# Tuning a minibinder against a plant UDENN domain protein

The target is a UDENN domain-containing protein from flowering plants (Mesangiospermae), and the sequence used here may be one domain of it. Its binding site combines an exposed strand, a neighbouring helix and the surrounding loops.

Target sequence: MASPGSVPARTIPRPDAIRRWVFAFCIIRFDLEQGQVIEECFPADSICTEQQLIIAFSSFPDSMSHHHPRHRTSIHDSIFFFRFPSSGADEGFLYGYVFNRQRQDERLPRGGEQKSVVILSHYPYTSVFRPLLQILGPLCFDIGRTALELVASHVAAWPQPVPGSTMDLPIGGASFALISRRPR

Starting binder: DLVLDEEDIEDIIDFLVDRGVDRDDIEVKRVSPAEVEVYFRASSGNVFVLFPSAFDIDTLVVLRLSDSGPINLDPPLTLDNLGPPDDVPL

The two are predicted to dock like this:
């Protein structure tokens, strides 16, 4: 019965292992009574209270992908990003890369649900984080926090970004191939 | 305020053509003012997508979608649907 030499397939990475690329992953729920609520954060406790407010507010579209509702049951996804100064003078920005899903369904307890999956990073690697969100976003809606841990385990294995280099960024059985178009 | 304009997109198309991709095998999908997805079929028959961004102009990220077949501009990107890393033509 025991598998010789096997270790658990899923490894929860140490908090600093992903920081070459990602500061934190978050799942944020819109609650009709409480508003935007951060329901998951990996690594835990990565975001101070003041930043939590900015991130929660910024991770939802303003008002109106649904100015004219199209169906009684619908799913609407969007990807967008925001940034804010991360700390005191000249520390740079914290970027948030957001996958937002709005689901309307009269059979759900509150007529629908709205959640955002957020990648927080100090780096403006939009070309990496957009496709990563296309993988992570729907996965989070399927399996919740487990998706964050799974994707984080892949990001933890990514090599340090080096300007001007070509590198592979493994994700599952595949990889992103990063190709730098170094200025001449 | 950053935008990938048509000249930027044409530069990316030219980058692919210079590396042997047929212009008729390149399709562009705009996803925001600053971001496009560029789908192409390499001479191998494999389909790839680039994720150019005005915020990350010096870096291209390439993902292999399938071994061969018609270009799909709305591919599901899941851990199970991505092809293995093979020789990227770039």
């Amino acid at each position: 019965m025991a598998s010789p030499g096997s270790v658990p397939a899923r490894t929860i990475p140490r908090p600093d292992a992903i920081r070459r690329w990602v500061f934190a992953f978050c799942i944020i729920r819109f609650d009709l009574e409480q508003g935007q609520v951060i329901e998951e954060c990996f690594p835990a406790d990565s975001i101070c209270t003041e930043q939590q407010l900015i991130i929660a507010f910024s991770s939802f579209p303003d008002s109106m992908s649904h100015h004219h509702p199209r169906h009684r049951t619908s799913i609407h996804d969007s990807i967008f990003f925001f940034r804010f100064p991360s700390s005191g003078a000249d520390e740079g920005f914290l970027y948030g890369y957001v996958f937002n899903r709005q689901r309307q369904d009269e059979r759900l307890p509150r007529g629908g649900e709205q959640k955002s999956v957020v990648i927080l990073s100090h780096y403006p690697y939009t070309s990496v984080f957009r496709p990563l969100l296309q993988i992570l976003g729907p996965l989070c809606f399927d399996i919740g926090r487990t998706a964050l841990e799974l994707v984080a385990s892949h990001v933890a294995a990514w090599p340090q970004p080096v300007p001007g280099s070509t590198m592979d960024l493994p994700i599952g059985g595949a990889s992103f191939a990063l190709i730098s178009r170094r200025p001449r | 305020d950053l935008v990938l304009d048509e000249e930027d997109i044409e530069d990316i198309i030219d980058f692919l053509v210079d590396r042997g991709v047929d212009r008729d095998d390149i399709e562009v999908k705009r996803v925001s003012p600053a971001e496009v997805e560029v789908y192409f079929r390499a001479s191998s028959g494999n389909v790839f997508v680039l994720f150019p961004s005005a915020f990350d102009i010096d870096t291209l990220v390439v993902l292999r979608l399938s071994d061969s077949g018609p270009i799909n501009l709305d591919p599901p990107l899941t851990l199970d649907n991505l092809g293995p890393p093979d020789d990227v033509p770039l």

The binder lays its fourth strand, positions 59 to 63, along the target strand around A177 and I179, while nearby side chains meet the helix around S127 and R130. Below, F81 and all residues numbered above 90 belong to the target, and the rest to the binder.

Every structure and binding outcome here comes from computation, not experiment. Each mutant is built on the running best and compared with it.

## D56L and L77A

Changing D to L at position 56 and L to A at position 77 is predicted to be very harmful. Both sit in loops, where D56 grazes P124 through S127 and L77 rests against Q134. The mutant cannot be placed reliably on the target, perhaps because alanine is too short to replace that leucine.

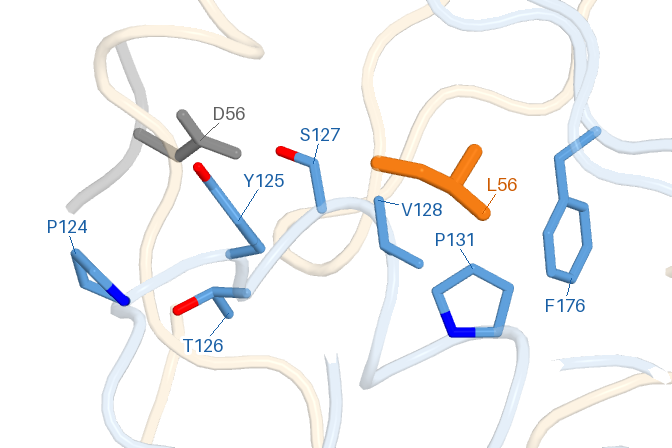
D56L overlaid on the earlier pose near P124 through S127, with the old side chain gray, the new one orange and target residues blue. The close-ups each come from a single predicted structure, whose polar contacts are dashed; some don't hold up in repeat predictions, and the text doesn't count them.

## L60V and S68G

With L to V at position 60 and S to G at position 68, predicted binding is improved. V60 keeps the backbone hydrogen bond to I179 and the contact with R181, while loop position 68 has no lasting target contact before or after. Elsewhere, I12 gains R181, and E35 loses its close fit against R130 but keeps their salt bridge.

These contacts do not explain the gain, though valine generally suits strands. Both substitutions enter the running best.

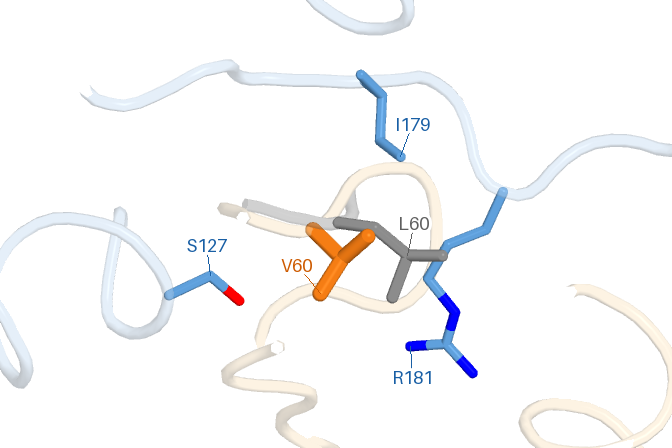
L60V beside target S127, I179 and R181.

## E35P and L63F

E to P at position 35 with L to F at position 63 makes a far poorer predicted binder, whose placement is uncertain. Proline removes the salt bridge to R130 and may distort the second strand. Phenylalanine may also crowd F176, which L63 touches.

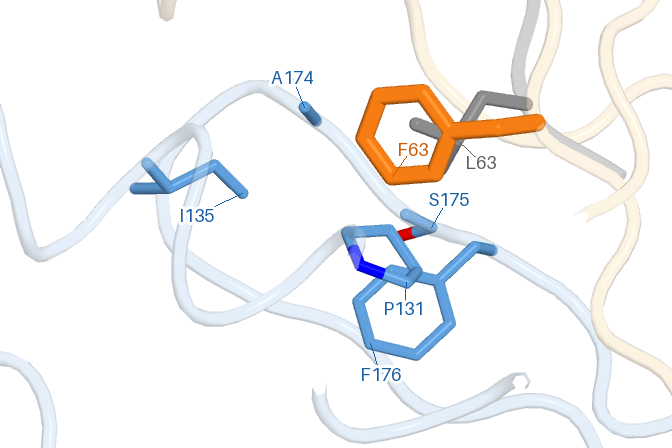
L63F near target P131, I135 and F176.

## V31I and V61I

Predicted binding is greatly reduced by V to I at both position 31 and position 61. I31, in the first strand, still meets R130. I61 keeps S127, V128 and F176 and adds L178, but the backbone hydrogen bond between F51 and S127 disappears. The extra bulk may nudge the binder off the helix.

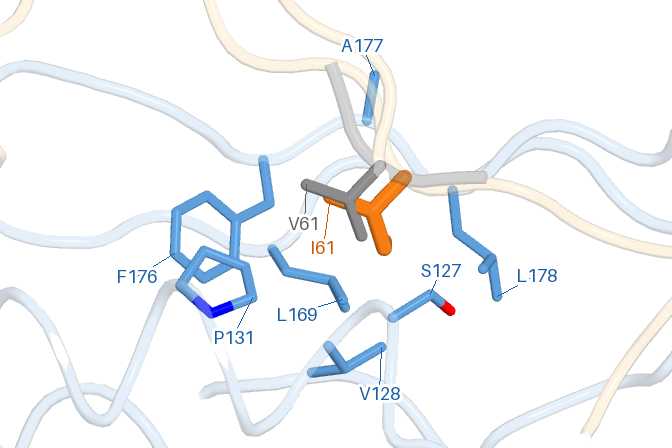
V61I among target S127, V128, F176 and L178.

## S53A and I57M

The mutant with S to A at position 53 and I to M at position 57 is a much poorer predicted binder. In this loop, S53 lies against T126 and I57 only brushes R181. No dependable complex emerges, and losing a hydroxyl beside polar T126 is one possible cause.

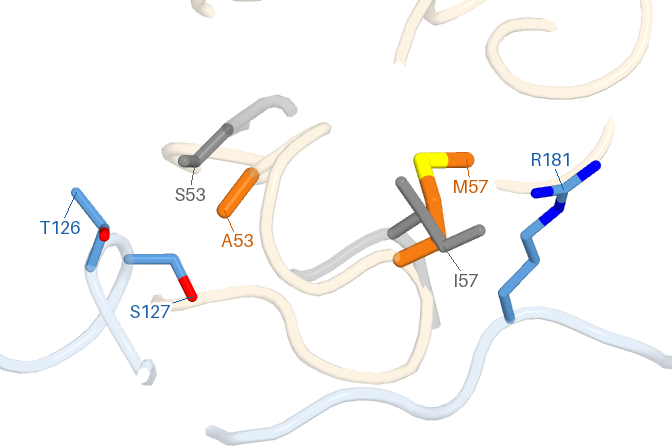
S53A and I57M near target T126, S127 and R181.

## I12R and E35K

Swapping I to R at position 12 and E to K at position 35 is predicted to be strongly harmful. I12, in the first helix, touches R181, and E35 pairs with R130. The mutant's position is unresolved, plausibly because each new positive charge faces an arginine.

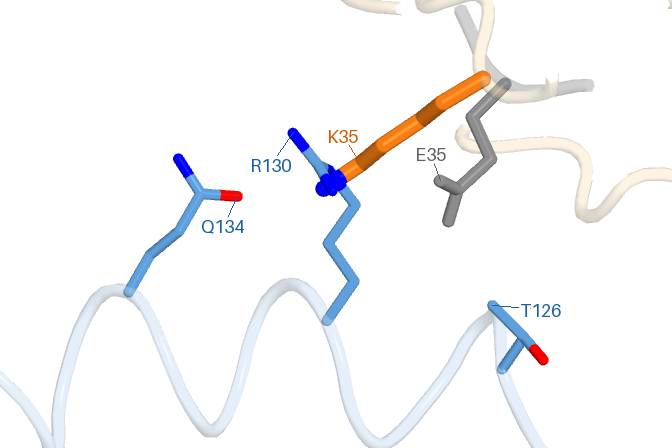
E35K overlaid on the earlier pose near target T126, R130 and Q134.

## E37M and D58N

After E to M at position 37 and D to N at position 58, predicted binding is sharply reduced. Strand position 37 skims R130 and Q134 either way. N58, in a loop, keeps the backbone hydrogen bond to R181, but the salt bridge to R182 becomes a simple contact.

F51 gains R130 and F55 gains Y95 and P124, while V60 loses R181. Removing two acids near arginines may outweigh the added contacts.

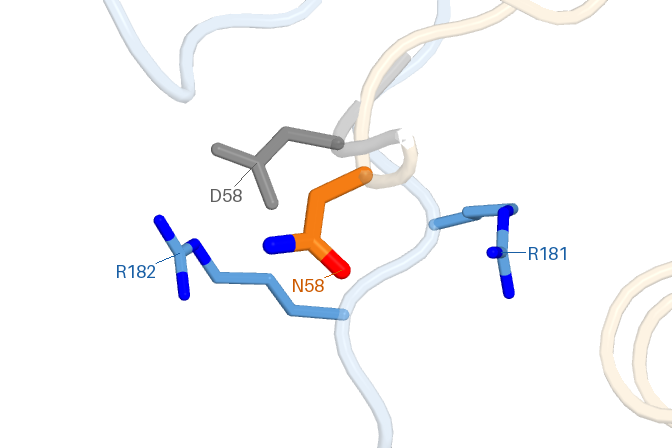
D58N beside target R181 and R182.

## E35R and V61L

A far poorer predicted binder results from E to R at position 35 and V to L at position 61. It finds no convincing fit. Arginine probably repels R130, the former salt bridge partner, and leucine may be too large for valine's place between S127, V128 and F176.

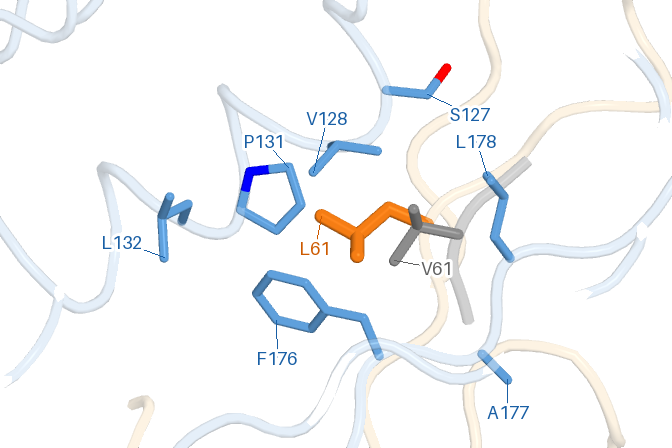
V61L overlaid on the earlier pose near target S127, V128 and F176.

## D58P and L79M

D to P at position 58, together with L to M at position 79, is predicted to be very harmful and leaves the docking in doubt. Proline has neither the charge to pair with R182 nor a backbone NH, which may disturb the bonding to R181. Flexible methionine might also fit I135 and I171 less snugly than the loop's leucine.

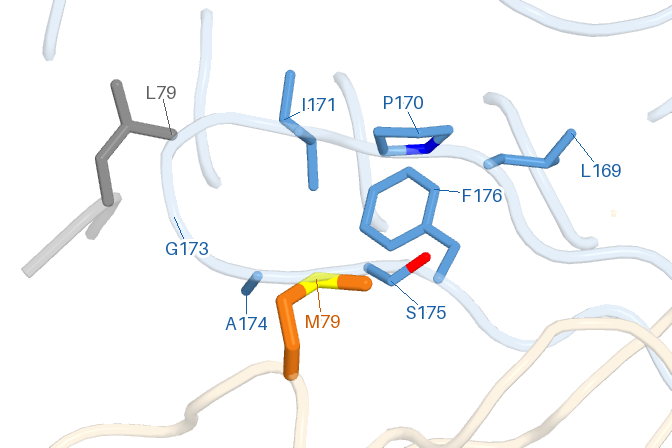
L79M overlaid on the earlier pose near target I171, A174 and F176.

## V31Q and F55A

Predicted binding is much reduced with V to Q at position 31 and F to A at position 55. V31 leans on R130, and the loop residue F55 meets the target's F81. The new arrangement is unclear, but alanine cannot supply that ring-to-ring contact.

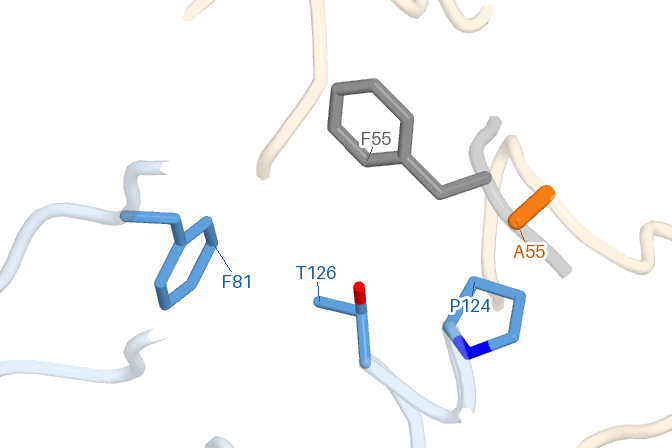
F55A near target F81, P124 and T126.

## F51Y and I57S

Combining F to Y at position 51 with I to S at position 57 gives a far poorer predicted binder with no trustworthy placement. F51, in a loop, covers P131 and hydrogen bonds to S127 through its backbone, while I57 hardly reaches R181. The old contacts leave the cause open, though tyrosine's hydroxyl may fit badly against the helix.

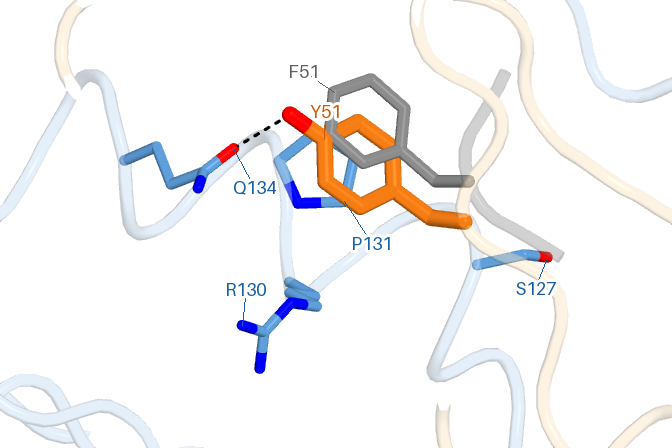
F51Y near target S127, R130, P131 and Q134.

## F51L and L90A

Replacing F with L at position 51 and L with A at position 90 is predicted to be highly harmful, and the binder does not settle convincingly. Both substitutions shrink nonpolar side chains, so they probably cover less of P131 and of I179, which the terminal L90 touches.

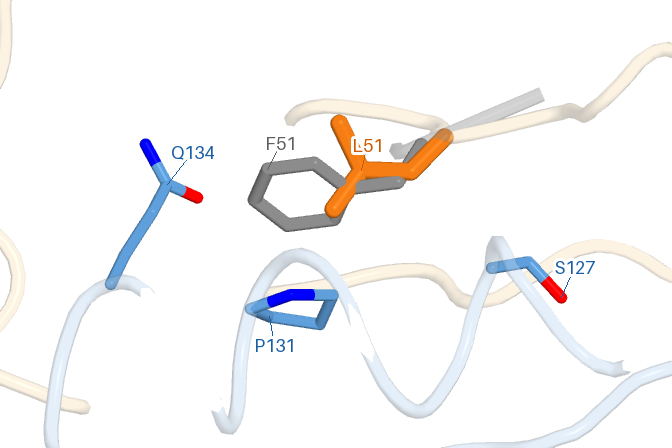
F51L near target S127, P131 and Q134.

## V31Q and L63Y

With V to Q at position 31 and L to Y at position 63, predicted binding is heavily reduced and the geometry is uncertain. Polar glutamine may suit the stem of R130 less well than valine. Tyrosine, like phenylalanine earlier, may be too bulky beside F176.

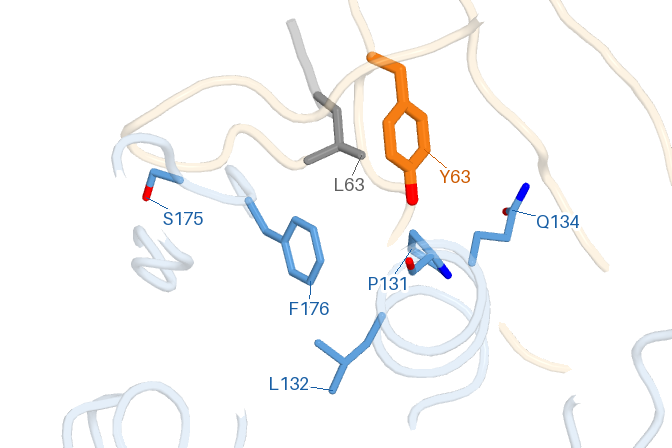
L63Y overlaid on the earlier pose near target P131, Q134 and F176.

## I12Q and F55V

I to Q at position 12 plus F to V at position 55 yields a much poorer predicted binder, without a reliable complex. Glutamine replaces a nonpolar contact with R181. Valine, like alanine, lacks the ring that meets the target's F81, which may contribute.

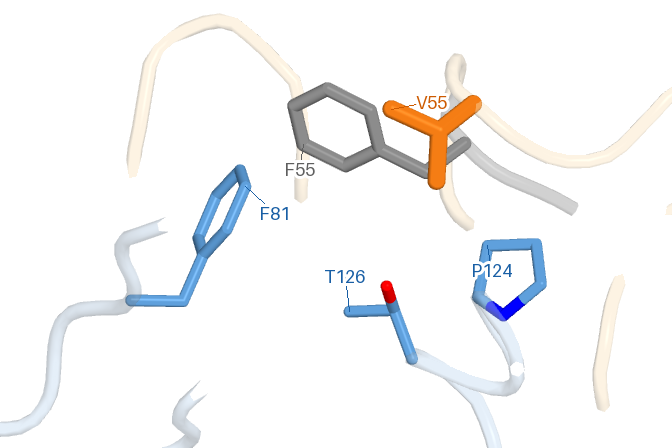
F55V overlaid on the earlier pose near target F81, P124 and T126.

## D56E and T59S

Changing D to E at position 56 and T to S at position 59 is predicted to be very harmful. D56 lightly touches P124, Y125 and S127, and T59 contacts G164 and I179. The mutant's location is doubtful, possibly because serine fills less space or longer glutamate disturbs the loop.

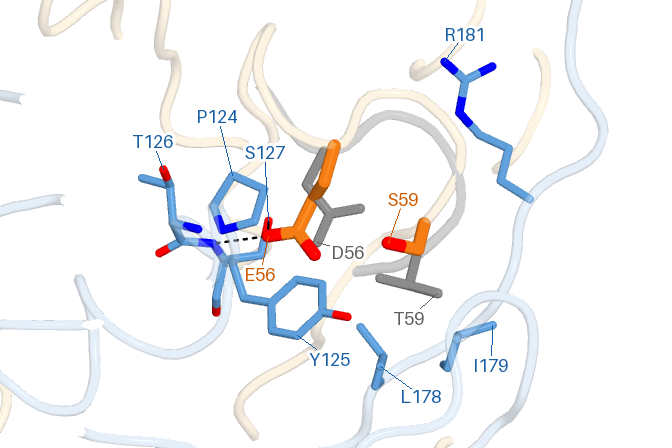
T59S and D56E near target P124, S127, L178 and I179.

## F15K and P84N

Predicted binding is greatly reduced by F to K at position 15 and P to N at position 84, with no clear docking. F15, in the first helix, lies against R181, which lysine would likely repel. P84 only grazes G173, but may stiffen its loop.

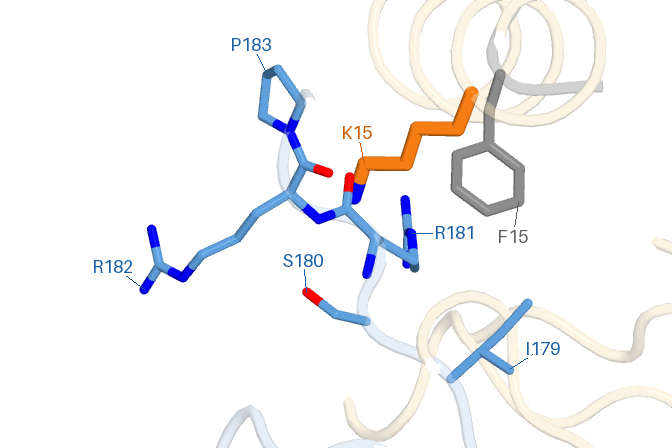
F15K overlaid on the earlier pose near target I179, R181 and R182.

## T59M and V61T

The mutant with T to M at position 59 and V to T at position 61 is a far better predicted binder. M59 keeps G164 and I179 and adds L178 and S180. T61 gives up V128 but still touches S127 and F176, and now hydrogen bonds to both the side chain and backbone of S127.

Elsewhere, E37 gains a hydrogen bond to Q134, and both E35 and F51 settle against R130. Methionine's reach and threonine's hydroxyl, added at roughly valine's size, could both help, but neither is tested alone. Both enter the running best.

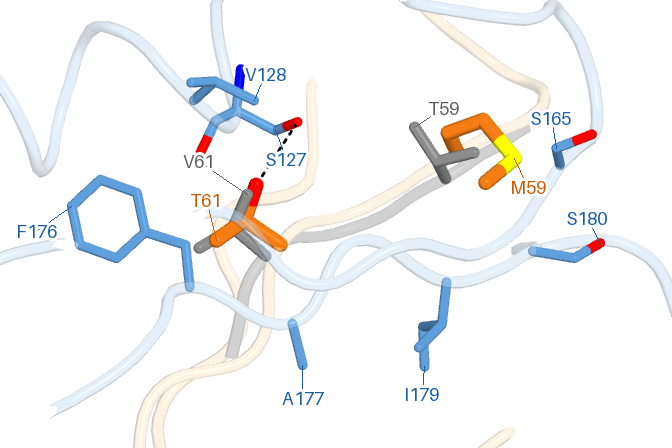
T59M and V61T near target S127, F176, I179 and S180.

## What this target wants

The best design overall carries L60V, S68G, T59M and V61T. It is a far better predicted binder than the start, with a confidently modelled interface.

Final binder: DLVLDEEDIEDIIDFLVDRGVDRDDIEVKRVSPAEVEVYFRASSGNVFVLFPSAFDIDMVTVLRLSDGGPINLDPPLTLDNLGPPDDVPL

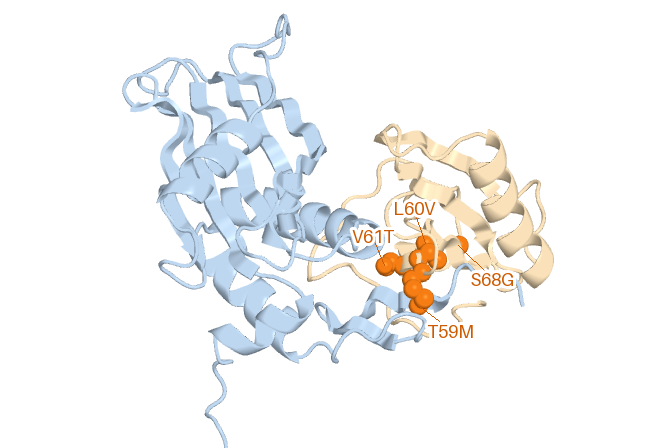
The final complex, with the target pale blue, the binder pale orange and side chains that differ from the start as orange spheres.

Because substitutions come in pairs, preferences at single positions are inferences. The predictions favor backbone pairing from binder positions 58, 60 and 62 to R181, I179 and A177. Along that strand, they favor a long nonpolar side chain at 59, valine at 60, a compact hydroxyl-bearing residue at 61 and leucine at 63.

Around it, they favor acids at 35 and 58 for R130 and R182, and a hydrogen-bonding partner at 37 for Q134. Phenylalanines at 15, 51 and 55 meet R181, P131 and the target's F81, while V31, L77, L79 and L90 add nonpolar contact.

The predictions argue against positive charges facing the target's arginines, proline at 35 or 58, extra bulk at 61 or 63, and trimming the nonpolar side chains that cover the site.